# Tuning a minibinder against Cmr5

The target is the CRISPR type III-B/RAMP module-associated protein Cmr5 from Clostridiaceae.

Target sequence: MEKKQILQKVEEVRKTNFLNNKDIGSTNIKSLSAMVLNADCYEEIELFIKYKTGKGNGWEKTLPNSKQKFGDFIINKIREIKNASKDDKEAIKNISLFFGYLYWLKRGLEG

Starting binder: NRIKRAIRKRLRKLTKESTDIIMAFDDDDFILLLFLSASDLTDEEKIQAARKYANDPDAVIRLVEIAAERRILRKRLRELN

Here is the predicted structure of the unmutated complex.
Amino acid sequence: MEKKQILQKVEEVRKTNFLNNKDIGSTNIKSLSAMVLNADCYEEIELFIKYKTGKGNGWEKTLPNSKQKFGDFIINKIREIKNASKDDKEAIKNISLFFGYLYWLKRGLEG
Amino acid sequence: NRIKRAIRKRLRKLTKESTDIIMAFDDDDFILLLFLSASDLTDEEKIQAARKYANDPDAVIRLVEIAAERRILRKRLRELN
């Protein structure tokens, strides 16, 4: 999966305008990127995001123009990345890039 | 099971150390780490890149070493079953 395709998915997150608010900070996204870099398989990453969504820490909040939780929206995006990857090793690399780019996006919005 | 428990304990310790190092990175070294992790470079090539480009080469090199140890430990866990 090319970096341009990953960046297109980051743009989909930007278009929701969810990151314009303070519900999830850049540090939260960076810590998720760290978890992904240490992950053993894709299912571990998805489960962790489900856990964070259930805990509440901003991931449970809905998108501005829908009833879909941000955590569920992100799970859908990383599932698309996993499905476009040859195996879990490649999926983890691509998902880590996705969250790294998301971190940049959030840092830019925070100023 | 004592061996498996010890390996899982070591993996948790490595995960904590890795996370602490990553969270302390400036944005430049964080970006370098992401590109190295997504690359096909060997561990040796990643170490040389860290020495050449990182603001904190020792921290990036330590992460390369942690990843290598994690691969060995995960292989050992699989082989024990």

Every verdict on binding here is computed from predicted structures, with nothing measured.

## Along the binder's second helix

What does D27Y do in helix 2? Predicted affinity falls relative to the starting design, our first incumbent. The binder's D27 forms a salt bridge with target R107, and it both hydrogen-bonds to and rests against target Y103. With tyrosine there, the binder cannot be placed reliably, so the new contacts are unknown. Losing the negative charge opposite R107 is a plausible cause.

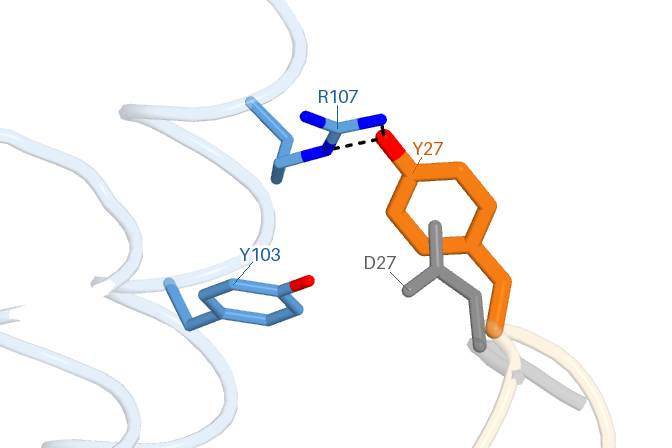
D27Y beside target Y103 and R107, with the old side chain in gray, the new one in orange and target residues in blue. In every panel, a dashed line is a polar contact in that particular model; the text goes by what most predictions agree on, which may be fewer bonds.

How does S37Y fare further along the helix? The modelled interaction is about as strong as before, and the incumbent stays. Serine only grazes target L37 and K93, whereas tyrosine lies against both and reaches S96. Meanwhile, binder F35 loses touch with target K3, which may offset the extra packing.

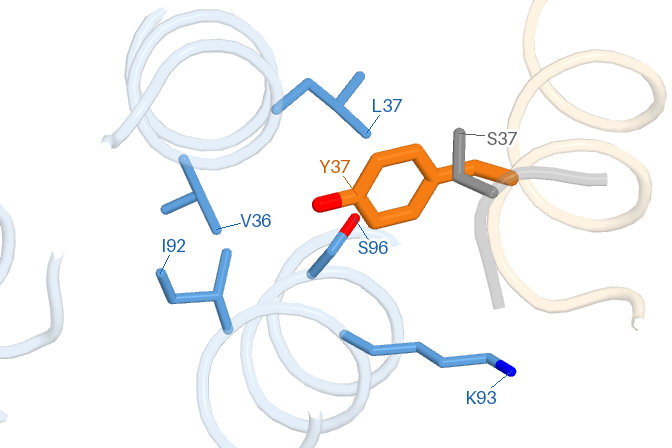
S37Y with target V36, L37, I92, K93 and S96.

And an acid at the same position, S37E? Predicted affinity holds steady, so serine remains. Glutamate settles against target L37 but forms no salt bridge with nearby K93. Position 37 seems to accept quite different side chains without rewarding them.

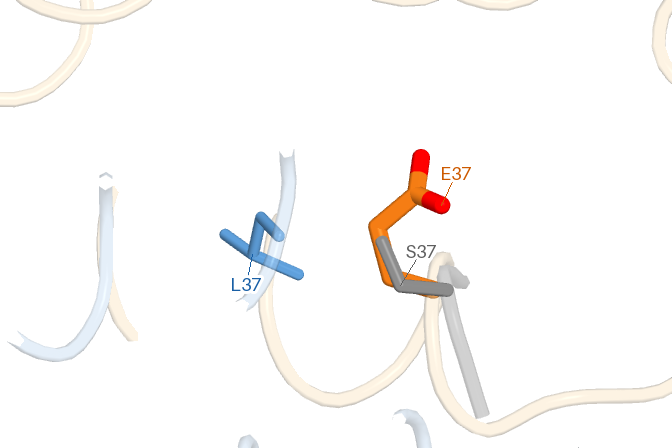
S37E next to target L37.

Does L32F, also in helix 2, change anything? It is expected to make little difference and is set aside. Neither leucine nor phenylalanine keeps a steady contact with the target, so the larger ring presumably has nothing there to grip.

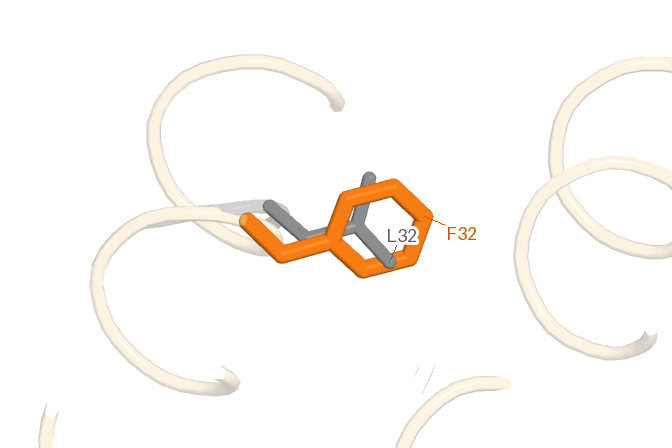
L32F, with no target residue near enough to draw.

## Around target K30 and N38

What happens when F25L, in the loop before helix 2, joins R70K in helix 4? Predicted affinity rises sharply, and this variant becomes the incumbent. Position 25 hydrogen-bonds to target K30 through its backbone with either side chain. At position 70, lysine keeps arginine's hydrogen bond to the backbone of target N38 and trades packing against that residue for a further hydrogen bond. Binder I22 also gains contact with target L37. Lysine's amine may suit the asparagine's amide well, but neither mutation is tested alone, so the credit cannot be divided.

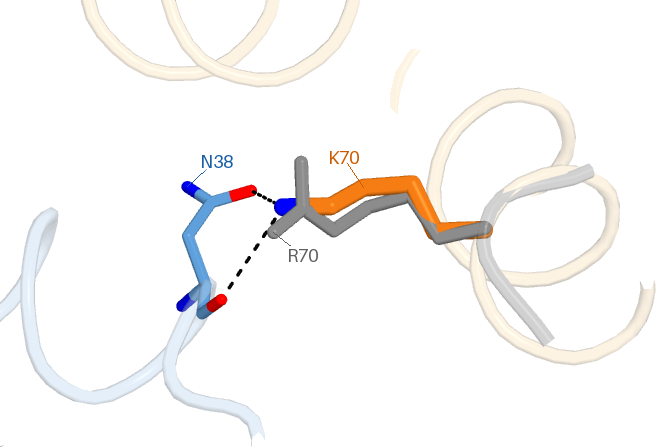
R70K beside target N38.

What about M23Q in helix 1 together with K70H? The modelled interaction gets much weaker, and both are dropped. In the incumbent, M23 nestles against target K30 and S31 and makes a backbone hydrogen bond to K30, while K70 bonds to target N38. The variant yields no trustworthy arrangement of the complex. Glutamine is more polar than methionine, and histidine has less reach than lysine, so either could be responsible.

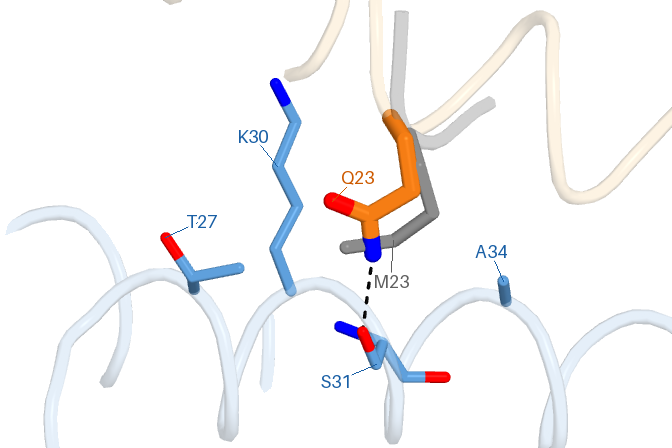
M23Q among target T27, K30, S31 and A34.

## The far end of helix 2 and its loop

How does the binder respond to T15Y in helix 1 plus A38I in helix 2? The pair is expected to hurt badly and is not kept. Tyrosine touches target N38, as threonine does. Isoleucine retains alanine's contact with target L97 and adds K93. Elsewhere, however, binder I22 and L33 let go of target L37, and binder F35 leaves target L97. Extra bulk at one or both sites may lever the surfaces apart.

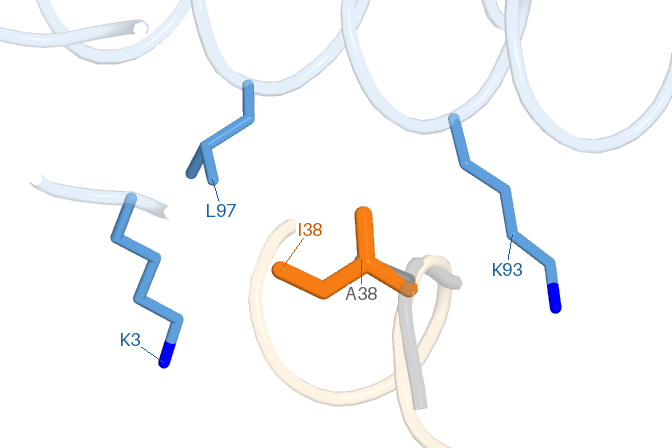
A38I with target K3, K93 and L97.

Does the loop mutation T42S matter? Predicted affinity is essentially unchanged, and threonine stays. Neither residue engages the target consistently. Binder F35 picks up a contact with target W104, without any evident benefit.

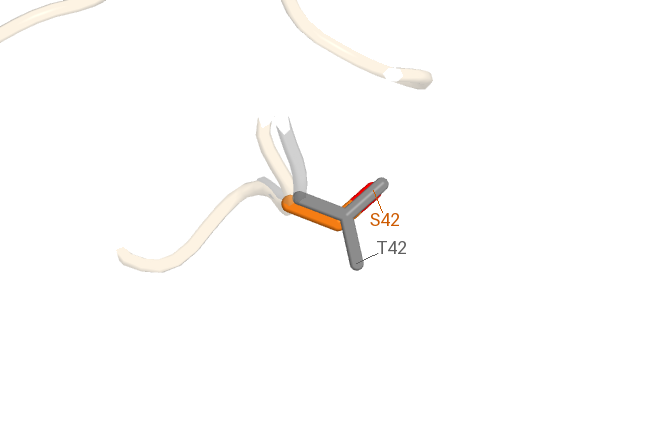
T42S, with no target residue close enough to show.

## Charged and polar contacts

What follows from R74P in helix 4? The modelled interaction weakens, so the incumbent stands. Arginine lies against target D40, forms a salt bridge with it and hydrogen-bonds to the backbone of target N38 and A39. Proline keeps none of these contacts, which probably explains the decline, and it may also distort the helix.

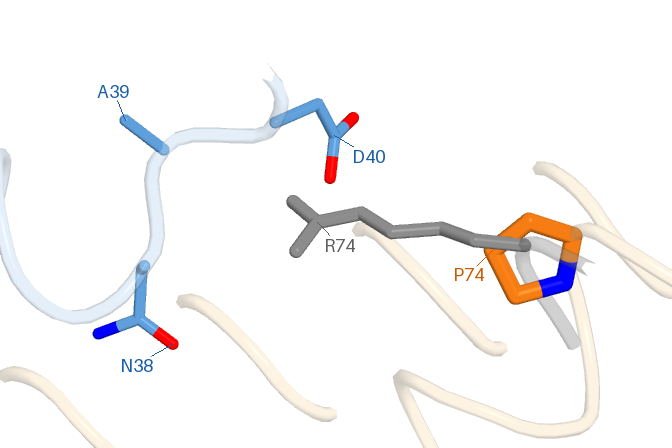
R74P near target N38, A39 and D40.

Where do D27V and F35I, both in helix 2, take the design? Predicted affinity falls steeply, and neither is retained. Valine still touches target Y103 but cannot supply the hydrogen bond to it or the salt bridge to R107. Isoleucine gives up phenylalanine's contacts with target K3 and L97, and binder S39 loses its backbone hydrogen bond to target K93. The result fits the preference for aspartate suggested by D27Y, although F35I may contribute too.

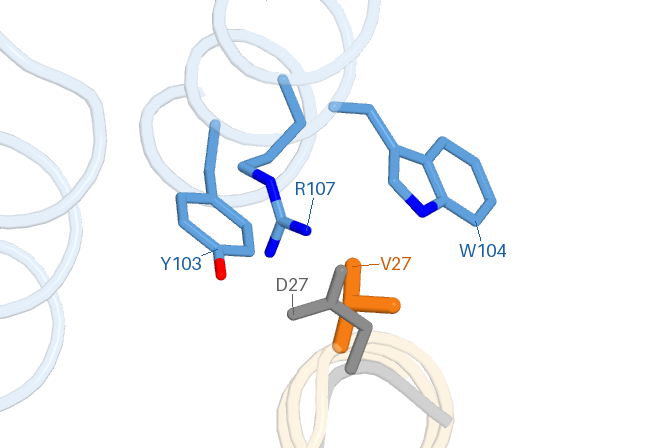
D27V facing target Y103, W104 and R107.

What if M23D is combined with A38L? The modelled interaction becomes far weaker, leaving the incumbent in place. No dependable binding position emerges, so we cannot see what replaces the packing of M23 against target K30 and S31, or of A38 against target L97. A short, charged aspartate may be a poor substitute for methionine, and leucine may crowd its neighbours, but this variant cannot separate the two effects.

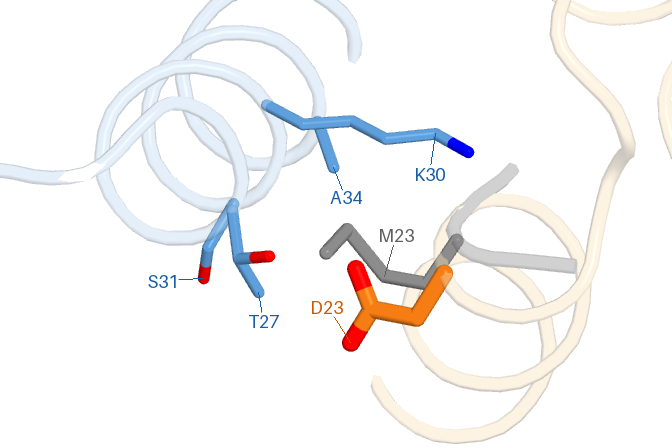
M23D with target T27, K30, S31 and A34.

## The surface around target L37 and L97

What does L33Y bring to helix 2? Predicted affinity rises, and the mutation joins F25L and R70K in a new incumbent. Both leucine and tyrosine lean on target L37, so the contacts alone do not explain the gain. The broad aromatic ring may simply cover that leucine better.

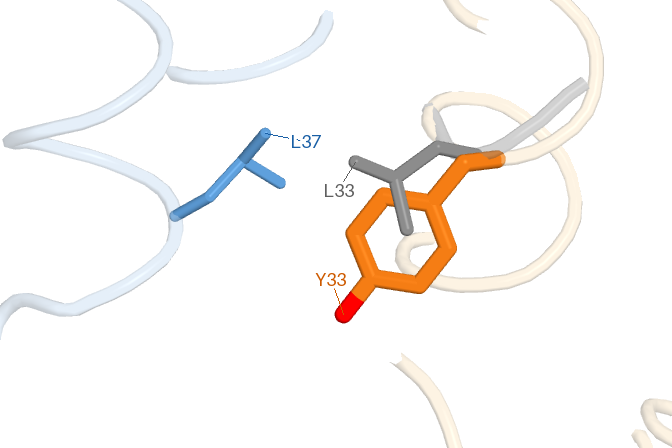
L33Y beside target L37.

Next door, how does L34V turn out? It is expected to help and is carried forward as well. Leucine touches target L37, S96 and G100, while valine keeps G100 and exchanges the others for L97. Binder A38 now reaches target K93, and the binder's own D40 forms a salt bridge with that lysine. A shorter hydrophobic side chain may let the helix and the following loop settle closer to the target.

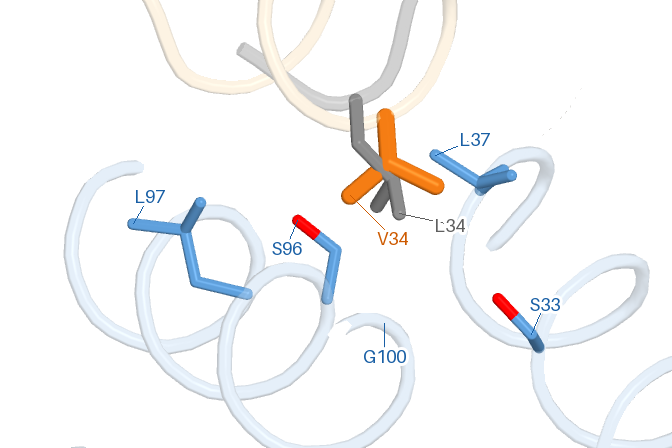
L34V among target S33, L37, S96, L97 and G100.

What does A38L do on its own? Predicted affinity drops a long way, so alanine stays. Leucine meets the same target residues, K93 and L97, but nearby contacts suffer. Binder V34 parts from target L97, binder F35 from target Y101, and binder S39 loses its backbone hydrogen bond to target K93. This suggests that the larger side chain acts as a wedge, and that it could also have contributed to the result with M23D.

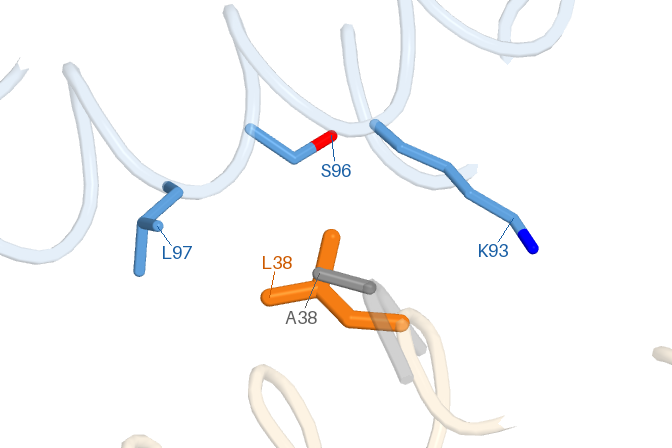
A38L against target K93, S96 and L97.

How about I22F, back in helix 1? The modelled interaction is much weaker, and the variant is discarded. Phenylalanine preserves isoleucine's packing against target A34 and L37, but the backbone hydrogen bond to target K30 disappears. Binder K70 also loses its bond to the backbone of target N38, although binder F30 gains contact with target G100. The ring may shift the binder enough to spoil hydrogen bonds, which depend on precise geometry.

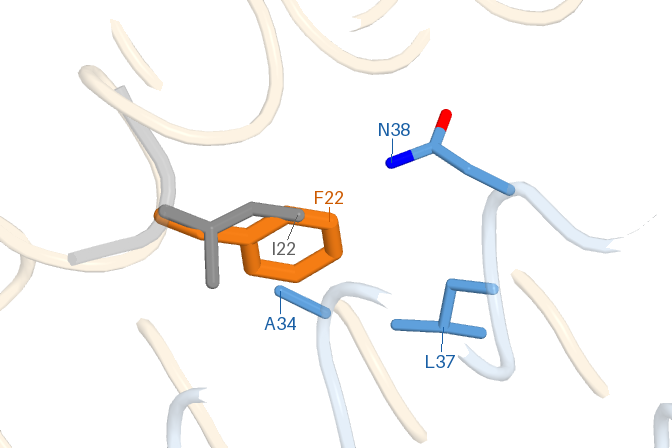
I22F with target A34, L37 and N38.

What is the effect of A38P? It is expected to hurt severely, and the incumbent is unchanged. Proline keeps alanine's contacts with target K93 and L97 and adds a backbone hydrogen bond to K93, while binder S39 loses its own bond to that residue. Proline is bulkier than alanine and lacks the backbone NH that helices rely on, so it plausibly reshapes the junction between helix and loop.

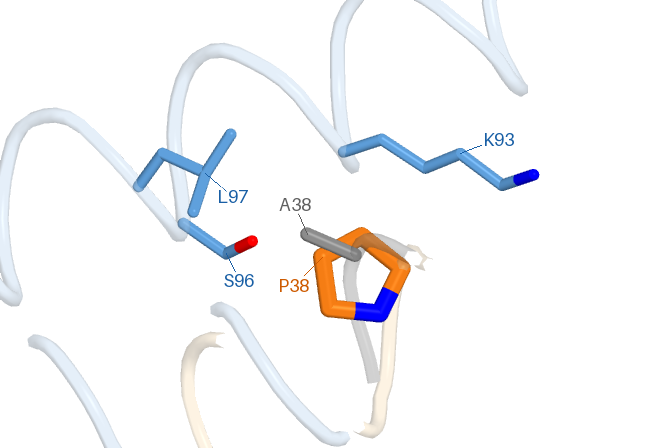
A38P beside target K93, S96 and L97.

## The interface as a whole

The best design carries F25L, L33Y, L34V and R70K, and its predicted affinity is far above that of the start.

Final binder: NRIKRAIRKRLRKLTKESTDIIMALDDDDFILYVFLSASDLTDEEKIQAARKYANDPDAVIRLVEIAAEKRILRKRLRELN

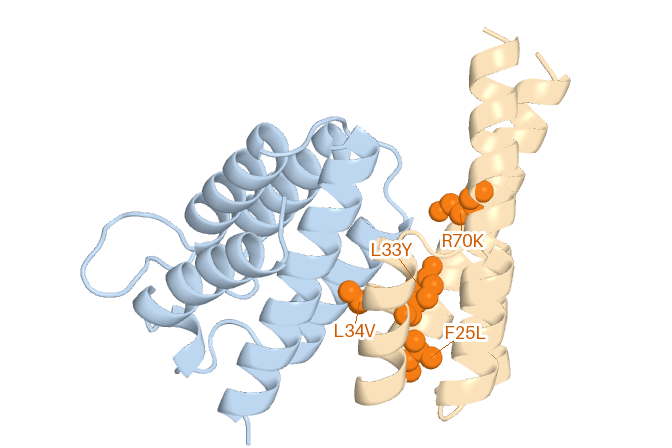
The final complex, with the target in pale blue, the binder in pale orange and side chains that differ from the start as orange spheres.

The predictions favor a largely hydrophobic face on binder helix 2. F30 lies against target K30, S33 and Y103, while binder I31 and F35 together cover target L97, Y101 and W104. Size matters position by position: tyrosine is preferred to leucine at 33, valine to leucine at 34, and little alanine at 38. On helix 1, the favored design keeps isoleucine at 22 against target A34 and L37, and methionine at 23, though M23 is only ever changed alongside another residue.

Around that core, the predictions favor matched charges and hydrogen bonds. Binder D27 pairs with target R107, binder R74 with target D40, and binder D40 with target K93. Binder S18 and K70 hydrogen-bond to target N38, and the binder's backbone holds target K30 and K93.

Substitutions tried at binder positions 32, 37 and 42 leave predicted affinity about level. The changes to avoid are removing the charge at 27 or 74, placing proline at 38 or 74, and adding bulk at 22 or 38, where a larger residue can keep its own packing while costing other residues their contacts.